# Fitting a minibinder to a JAB domain protein

A tryptophan, with its broad aromatic ring, stood out in a loop at the binding site of the target, a JAB domain-containing protein from Arenimonas malthae.

Target sequence: MPGVRALIGHLPRSLGRVLFEPRITAVVDTHRQVTATAPEAGGILLGFRRPPHLHVADLTEPLPTDERTRMWFHRNQNGHAQAALRHWERTNRTGDYLGEWHTHPEDWPNPSGKDLREWRMLLLEQRRPLVFLIVGIKGRWVGVGSGSAIAPIECVEVD

Starting minibinder: MLTKEDIKEILREGIKKAKKSKEGYPIVSRILNELMMEGYDFEDIFEKNKISIEDFLELAKEVFSEFNIDFEEYKDELKKRLKNQLQ

Co-folded model of the target and the binder:
Amino acid sequence: MPGVRALIGHLPRSLGRVLFEPRITAVVDTHRQVTATAPEAGGILLGFRRPPHLHVADLTEPLPTDERTRMWFHRNQNGHAQAALRHWERTNRTGDYLGEWHTHPEDWPNPSGKDLREWRMLLLEQRRPLVFLIVGIKGRWVGVGSGSAIAPIECVEVD
Amino acid sequence: MLTKEDIKEILREGIKKAKKSKEGYPIVSRILNELMMEGYDFEDIFEKNKISIEDFLELAKEVFSEFNIDFEEYKDELKKRLKNQLQ
């Protein structure tokens, strides 16, 4: 039942959790690369840091200025950064950048080496924990990064 | 410093978790997740332990046999994903 349920995962070595609101899964699932020519999609994840928890409440979707192919998504930083600023203002300056999402054309996705290198650069830049979401044809992969470490987390759907 | 037996145990955990999945049998993706849960990129597993992709595939073949799973159905996907992780 895509998009009806929240998604919750447990952060490793922590009492914290990652919560994805039902809207997040509903939107990202519409971008699954179910046809042979569907381009990769992606965007940023937005929400709130409530230590030790991360609450993903909003996202961006592909913008016309983004570069996209079947196997590759390159986010234009200016458009997505402006969306993050608007979210921050809209939430009385409490909202925050929490990470990024994108799609893969395989059923059960895992991050590529390129994904991991890019995410490590984001972690160095942000200097805070980030959440990463990959959407495949049948399943999703979720991970969290802190410092230089990125680890997968198991998520469950809840009402 | 992972031994070959440590790697086989990681493979076993991946297969066990894949068998519990309601949405199918995502053996390869679960194996890759179990490798990541050792906390590192795949270069640490292969470079520091001096294990080639082919060595890993031979260990995988042994473990798949323990579960009566046809390794040849998964070999190409596993090899492709490992190479993609190491790029």
């Amino acid at each position: 039942m895509p998009g009806v349920r929240a998604l919750i995962g447990h952060l490793p070595r922590s009492l914290g959790r990652v919560l994805f609101e039902p809207r997040i899964t509903a939107v990202v699932d519409t971008h699954r690369q179910v046809t042979a020519t569907a381009p990769e999609a992606g965007g940023i994840l937005l929400g709130f840091r409530r230590p030790p928890h991360l609450h993903v409440a909003d996202l961006t979707e592909p913008l016309p200025t983004d570069e996209r192919t079947r196997m590759w998504f390159h986010r234009n930083q200016n458009g997505h950064a402006q969306a993050a600023l608007r979210h921050w203002e809209r939430t009385n300056r409490t909202g925050d950048y929490l990470g990024e999402w994108h799609t893969h054309p395989e059923d059960w996705p895992n991050p590529s080496g390129k994904d991991l290198r890019e995410w490590r650069m984001l972690l160095l830049e942000q200097r805070r924990p980030l959440v990463f979401l990959i959407v495949g044809i049948k399943g999703r992969w979720v991970g969290v990064g802190s410092g230089s470490a990125i680890a997968p987390i198991e998520c469950v759907e809840v009402d | 410093m992972l031994t070959k037996e440590d790697i086989k145990e990681i493979l076993r955990e991946g297969i066990k978790k894949a068998k519990k999945s309601k949405e199918g049998y995502p053996i390869v993706s679960r194996i890759l997740n179990e490798l990541m849960m050792e906390g590192y990129d795949f270069e640490d597993i292969f470079e520091k332990n001096k294990i080639s992709i082919e060595d890993f595939l031979e260990l995988a073949k042994e473990v798949f046999s323990e579960f009566n799973i046809d390794f040849e159905e998964y070999k190409d996907e596993l090899k492709k994903r490992l190479k993609n992780q190491l790029q």

That tryptophan, W108, lay in the target stretch running from E106 to P111, which met helices 2 and 5 of the 87-residue binder. Below, residues numbered above 100 are the target's, and the rest are the binder's unless stated otherwise.

All structures were predicted by computer, and all outcomes were calculated from their interfaces rather than measured. Each variant was built on and compared with the baseline, the best design up to that point.

## 1. E23N

The binder's loop residue E23 only grazed the target's W108. With asparagine there, the design came out behind in the prediction and could not be placed reliably on the target. So faint an original contact did not explain the setback.

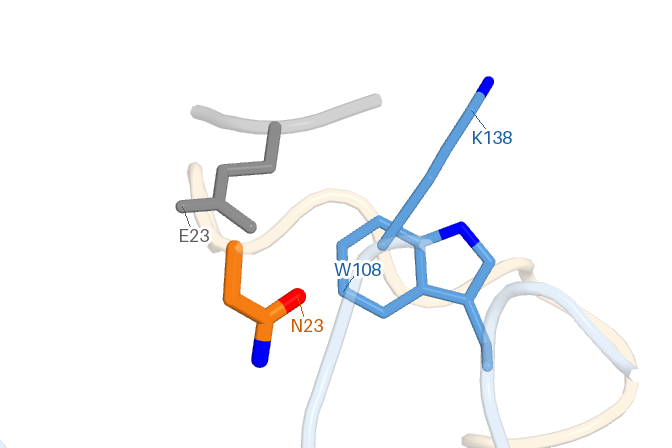
E23N laid onto the earlier pose, with the old side chain gray, the new one orange, and target W108 and K138 blue. These views use one predicted model apiece and draw its polar contacts as dashes; some don't hold up in repeat predictions, and the text doesn't count them.

## 2. R81E

In helix 5, R81 rested against E106 and hydrogen-bonded to N110 and the W108 backbone. Glutamate came out behind, with no dependable binding position. It probably repelled E106, and it could not donate hydrogen bonds as arginine had.

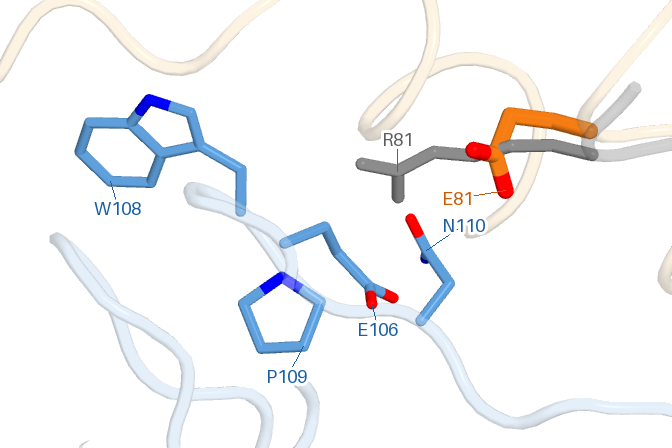
R81E with target E106, W108, P109 and N110.

## 3. E23Q

This mutation removed the charge from E23, at the edge of W108, while keeping its length. The prediction was about level. Glutamine brushed W108, C155 and V156, apparently too lightly to matter, and the starting design remained the baseline.

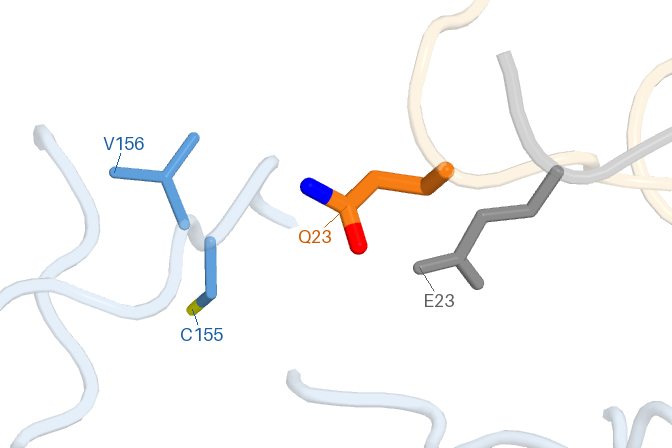
E23Q near target C155 and V156, with the old binder laid onto the new pose.

## 4. S29T+L32I+R81K

In helix 2, S29 lay against W108 and bonded through its backbone to N110, which L32 also touched. R81 reached E106, W108 and N110. The variant came out ahead and became the baseline.

T29 added a hydrogen bond to the W108 backbone, I32 stayed against N110, and K81 kept arginine's hydrogen bonds while forming a salt bridge with E106. Lysine's compact charged tip may have fitted better among these partners, though no mutation could be credited individually.

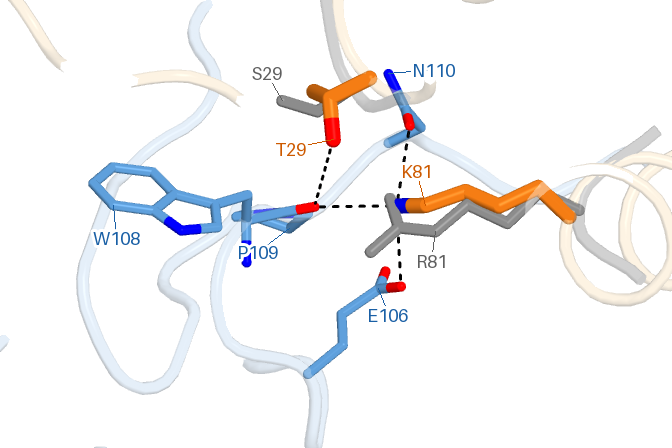
R81K and S29T with target E106, W108, P109 and N110.

## 5. P26V+R30K+K81A

Loop residue P26 leaned on W108, R30 in helix 2 paired with E154, and K81 linked E106, W108 and N110. This combination fell far behind in the prediction, leaving its placement uncertain. Alanine's inability to make lysine's polar contacts was a plausible cause, although the other mutations may have contributed.

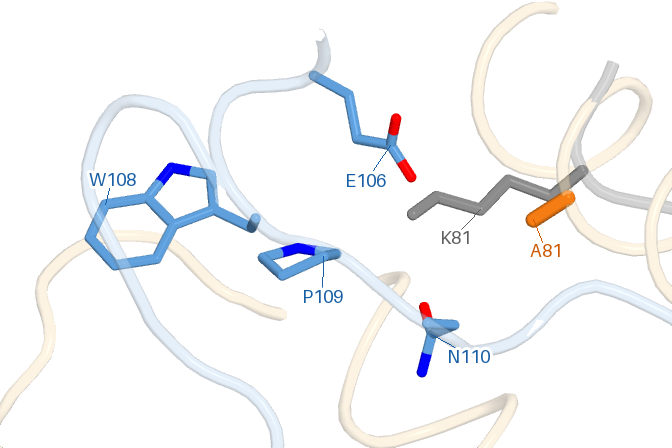
K81A with target E106, W108, P109 and N110.

## 6. E23N

E23 still only skimmed W108 in the baseline. Here asparagine came out ahead, and it was carried forward.

N23 settled against E154, while M36 gained contact with S112, and M37 with L116 and W141. The R30–E154 salt bridge disappeared, as did the hydrogen bonds from T29 to the W108 backbone and from N33 to N110. Since the same mutation had hurt the starting design, its value evidently depended on the changes from variant 4.

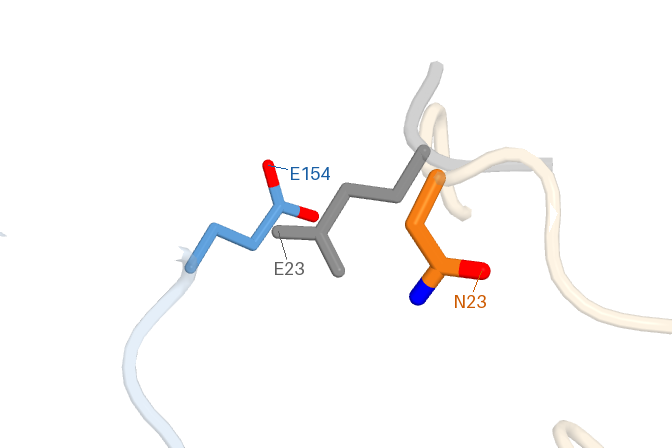
E23N beside target E154, with the old binder laid onto the new pose.

## 7. Y25F+K81R+Q85N

Loop residue Y25 touched W108 and hydrogen-bonded to the R140 backbone. In helix 5, K81 held E106, W108 and N110, and Q85 bonded to the P111 backbone. The variant came out far behind, without a trustworthy arrangement on the target. Losing a hydroxyl, enlarging a charged tip and shortening an amide may together have disrupted hydrogen bonding, although arginine had been tolerated in the starting design.

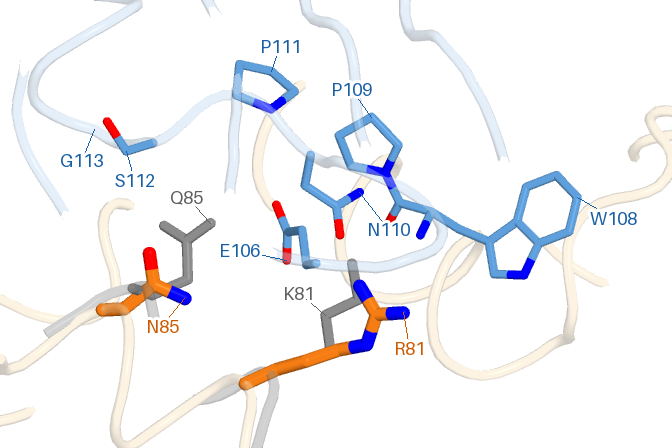
K81R and Q85N laid onto the earlier pose, with target E106 and W108 through G113.

## 8. D41P

D41, in the loop after helix 2, formed a salt bridge with R117. Proline finished roughly even with the baseline and was not kept.

The binder shifted, leaving P41 just touching R120. M36 and M37 left L116, and M36 left S112, but the salt bridge and hydrogen bonds lost in variant 6 returned. Gains and losses may have cancelled.

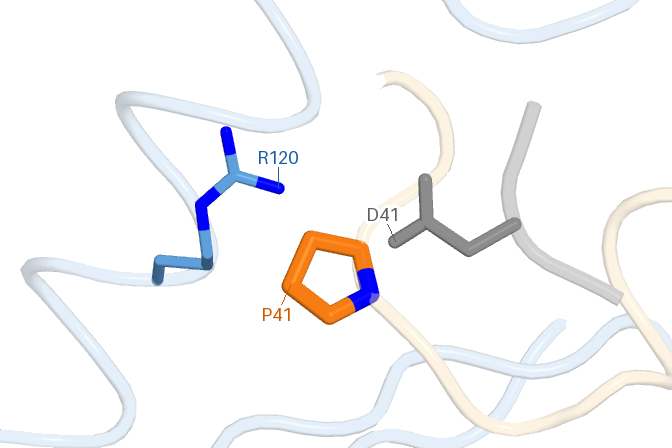
D41P near target R120, with the old binder laid onto the new pose.

## 9. Y25T+M36I+M37A

Y25 contacted W108 and the R140 backbone. In helix 2, M36 lay against S112 and L116, and M37 against L116, W141 and P152. The prediction put this variant ahead, making it the baseline.

T25 kept W108, I36 nestled against P111, L116 and P152, and A37 retained only P152. S21 gained a hydrogen bond to E154, and N33 bonded to N110 and touched P152. The D41–R117 salt bridge and Q87's contact with target M71 were lost. Together, the more compact side chains may have seated helix 2 better on this nonpolar patch.

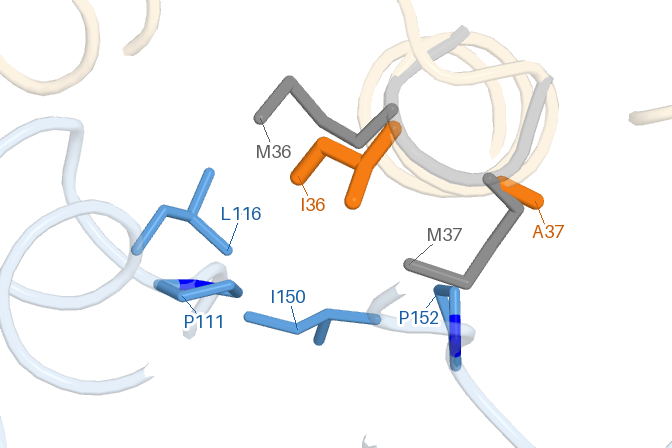
M36I and M37A with target P111, L116, I150 and P152, the old binder laid onto the new pose.

## 10. K16R+K17A+L86F

K16 and K17 in helix 1 and L86 in helix 5 had no lasting contact with the target. The variant came out behind. Its new side chains also stayed clear, yet S21 lost E154 and A37 lost P152, while R30 regained E154. An indirect change in seating seemed likely.

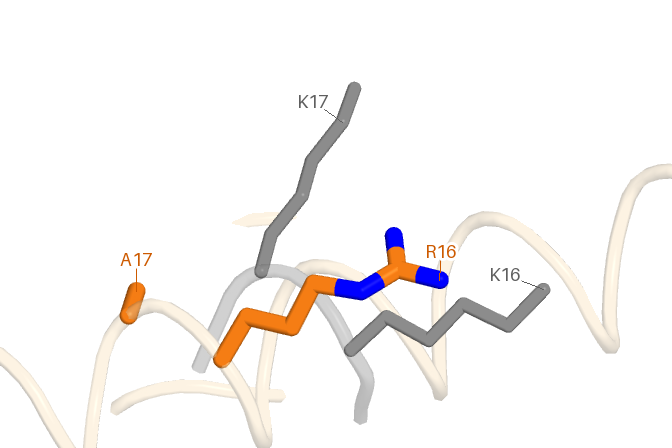
K16R and K17A, with no target residue close enough to draw.

## 11. K81L

K81 made its salt bridge to E106 and hydrogen bonds to N110 and the W108 backbone. Leucine alone put the design far behind in the prediction.

L81 merely brushed N110, and T29 lost its backbone bond to that residue. This isolated mutation suggested that the site needed a positively charged hydrogen-bond donor, which hydrocarbon bulk could not replace.

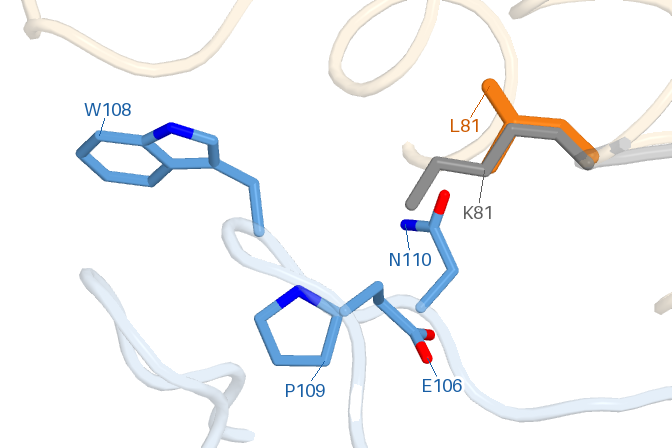
K81L with target E106, W108, P109 and N110.

## 12. P26Q+T29F+K81Q

P26 and T29 both rested on W108, T29's backbone bonded to N110, and K81 engaged E106, W108 and N110. The result landed far behind, with no credible binding geometry. Glutamine lacked the charge for a salt bridge and phenylalanine may have crowded W108, but the mutations' effects could not be separated.

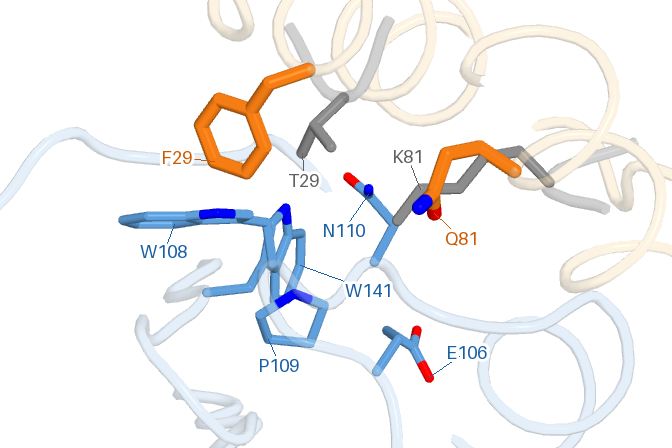
T29F and K81Q with target E106, W108, P109, N110 and W141.

## 13. D41P

By now, D41 only glanced off R120. Proline came out behind on this baseline. It made no persistent target contact, and A37 lost P152. A stiffer loop may have disturbed the end of helix 2, something the methionine-bearing helix in variant 8 perhaps tolerated better.

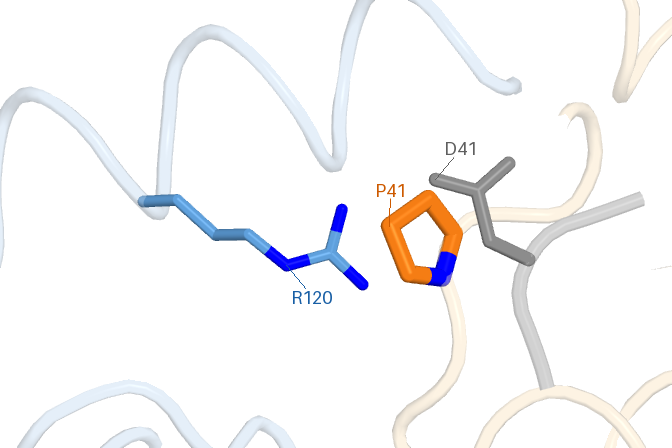
D41P with target R120.

## 14. D41P+K50G+K83E

D41 lightly touched R120, while K50 in a loop and K83 in helix 5 had no regular target partner. The variant trailed the baseline.

Of the new residues, only P41 reached the target, grazing R120. R30 regained E154, but A37 lost P152, K81 lost its close packing with N110, and N84 lost its backbone bond to G113. Both contacting helices may have been unsettled.

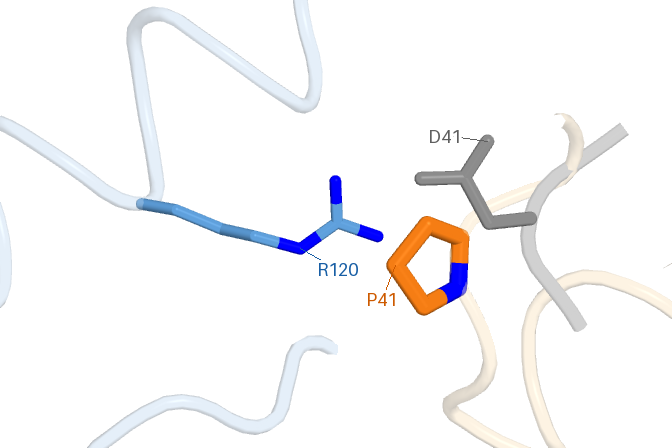
D41P beside target R120.

## 15. R30Q

R30 in helix 2 had no consistent target contact in this baseline. Glutamine left the prediction essentially unchanged and was not adopted. It touched E154 faintly, suggesting that a positive charge here was dispensable.

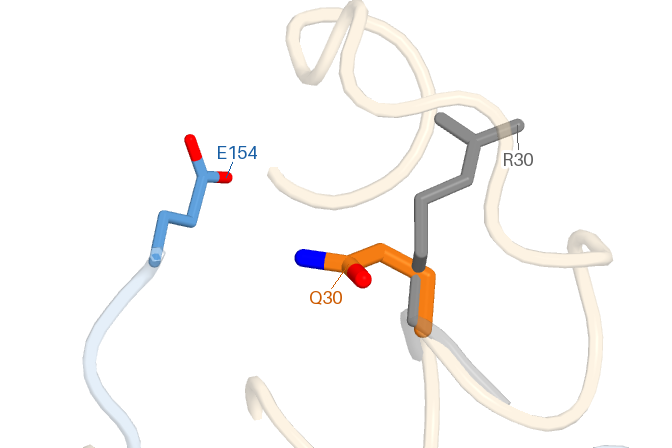
R30Q with target E154.

## 16. K19R+S52T+K83E

K19 in helix 1, S52 in a loop and K83 in helix 5 all lacked steady target partners. The variant came out about even, so the baseline stood. Contacts were unchanged, which probably explained why even a charge reversal was tolerated.

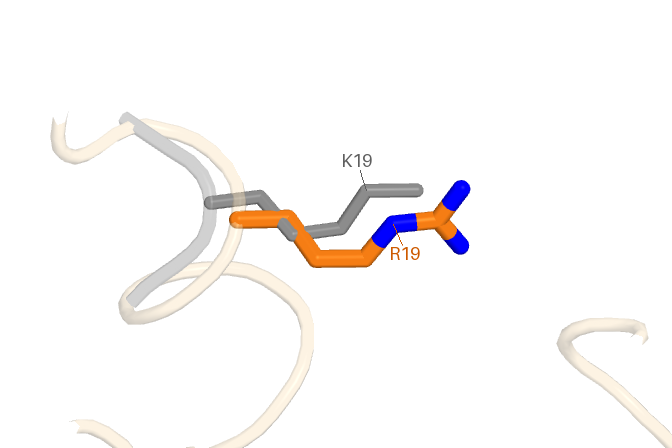
K19R, with no target residue near enough to show.

## 17. L11I+K17A+K20E

L11, K17 and K20, all in helix 1, made no sustained contact with the target. The prediction placed this variant behind.

The replacements also stayed off the interface. K22 and N23 gained backbone hydrogen bonds to E154, and N23 pressed against it, but A37–P152 and N84–G113 were lost. Closer contact at the loop may have come at the helices' expense.

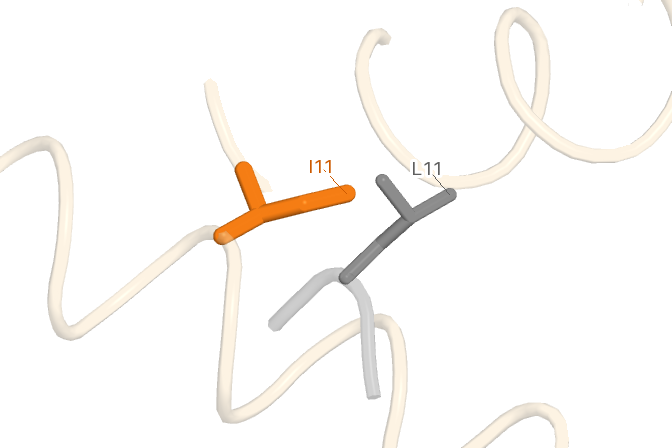
L11I, with no target residue within drawing range.

## 18. I45M+I51V+L86F

I45 in helix 3, I51 in a loop and L86 in helix 5 had no stable hold on the target. This set came out behind. The new residues found no partners either, while R30 regained E154 and the S21–E154 and A37–P152 contacts vanished. Altered packing within the binder was a possible cause.

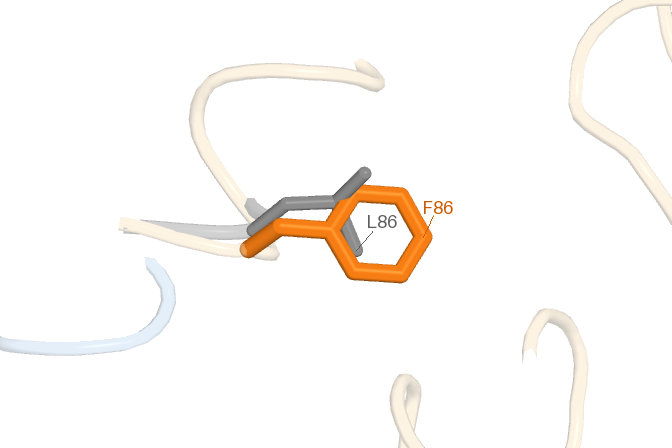
L86F, with no target residue close enough to include.

## The final design and what the target favored

Variant 9 was the best design overall and came out far ahead of the start, with a confidently predicted interface. It carried E23N+Y25T+S29T+L32I+M36I+M37A+R81K.

Final sequence: MLTKEDIKEILREGIKKAKKSKNGTPIVTRIINELIAEGYDFEDIFEKNKISIEDFLELAKEVFSEFNIDFEEYKDELKKKLKNQLQ

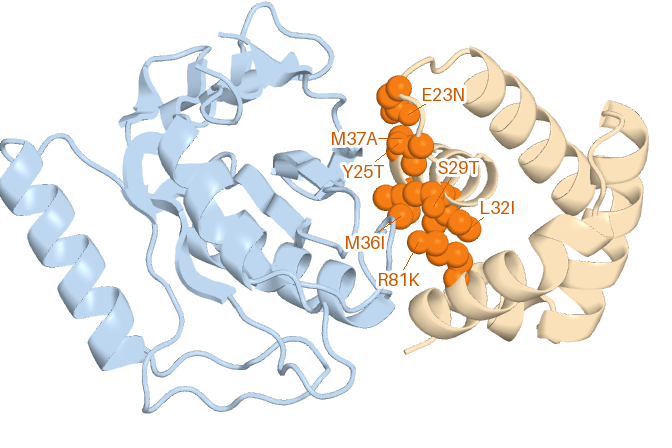
The final complex, with the target pale blue, the binder pale orange, and side chains that differ from the start as orange spheres.

The predictions most clearly favored a positive hydrogen-bond donor at binder position 81, where lysine joined E106, N110 and the W108 backbone. They also favored compact side chains, although these were only changed in groups: T25, P26 and T29 around W108, I32 against N110, and nonpolar I36 and A37 on the patch formed by P111, L116 and P152.

Polar contacts completed the modelled interface. The N33 amide bonded to N110 and W141, Q85 to the P111 backbone, and S21 to E154. E43 paired with R117, and the backbones of N84 and Q87 bonded to G113 and R117, respectively.

The predictions disfavored acidic or uncharged residues at position 81, proline at 41 in the final setting, and possibly bulk at 29. They also argued against remote changes that pulled A37 away from P152, a loss seen only in variants that came out behind, even when they gained a salt bridge elsewhere.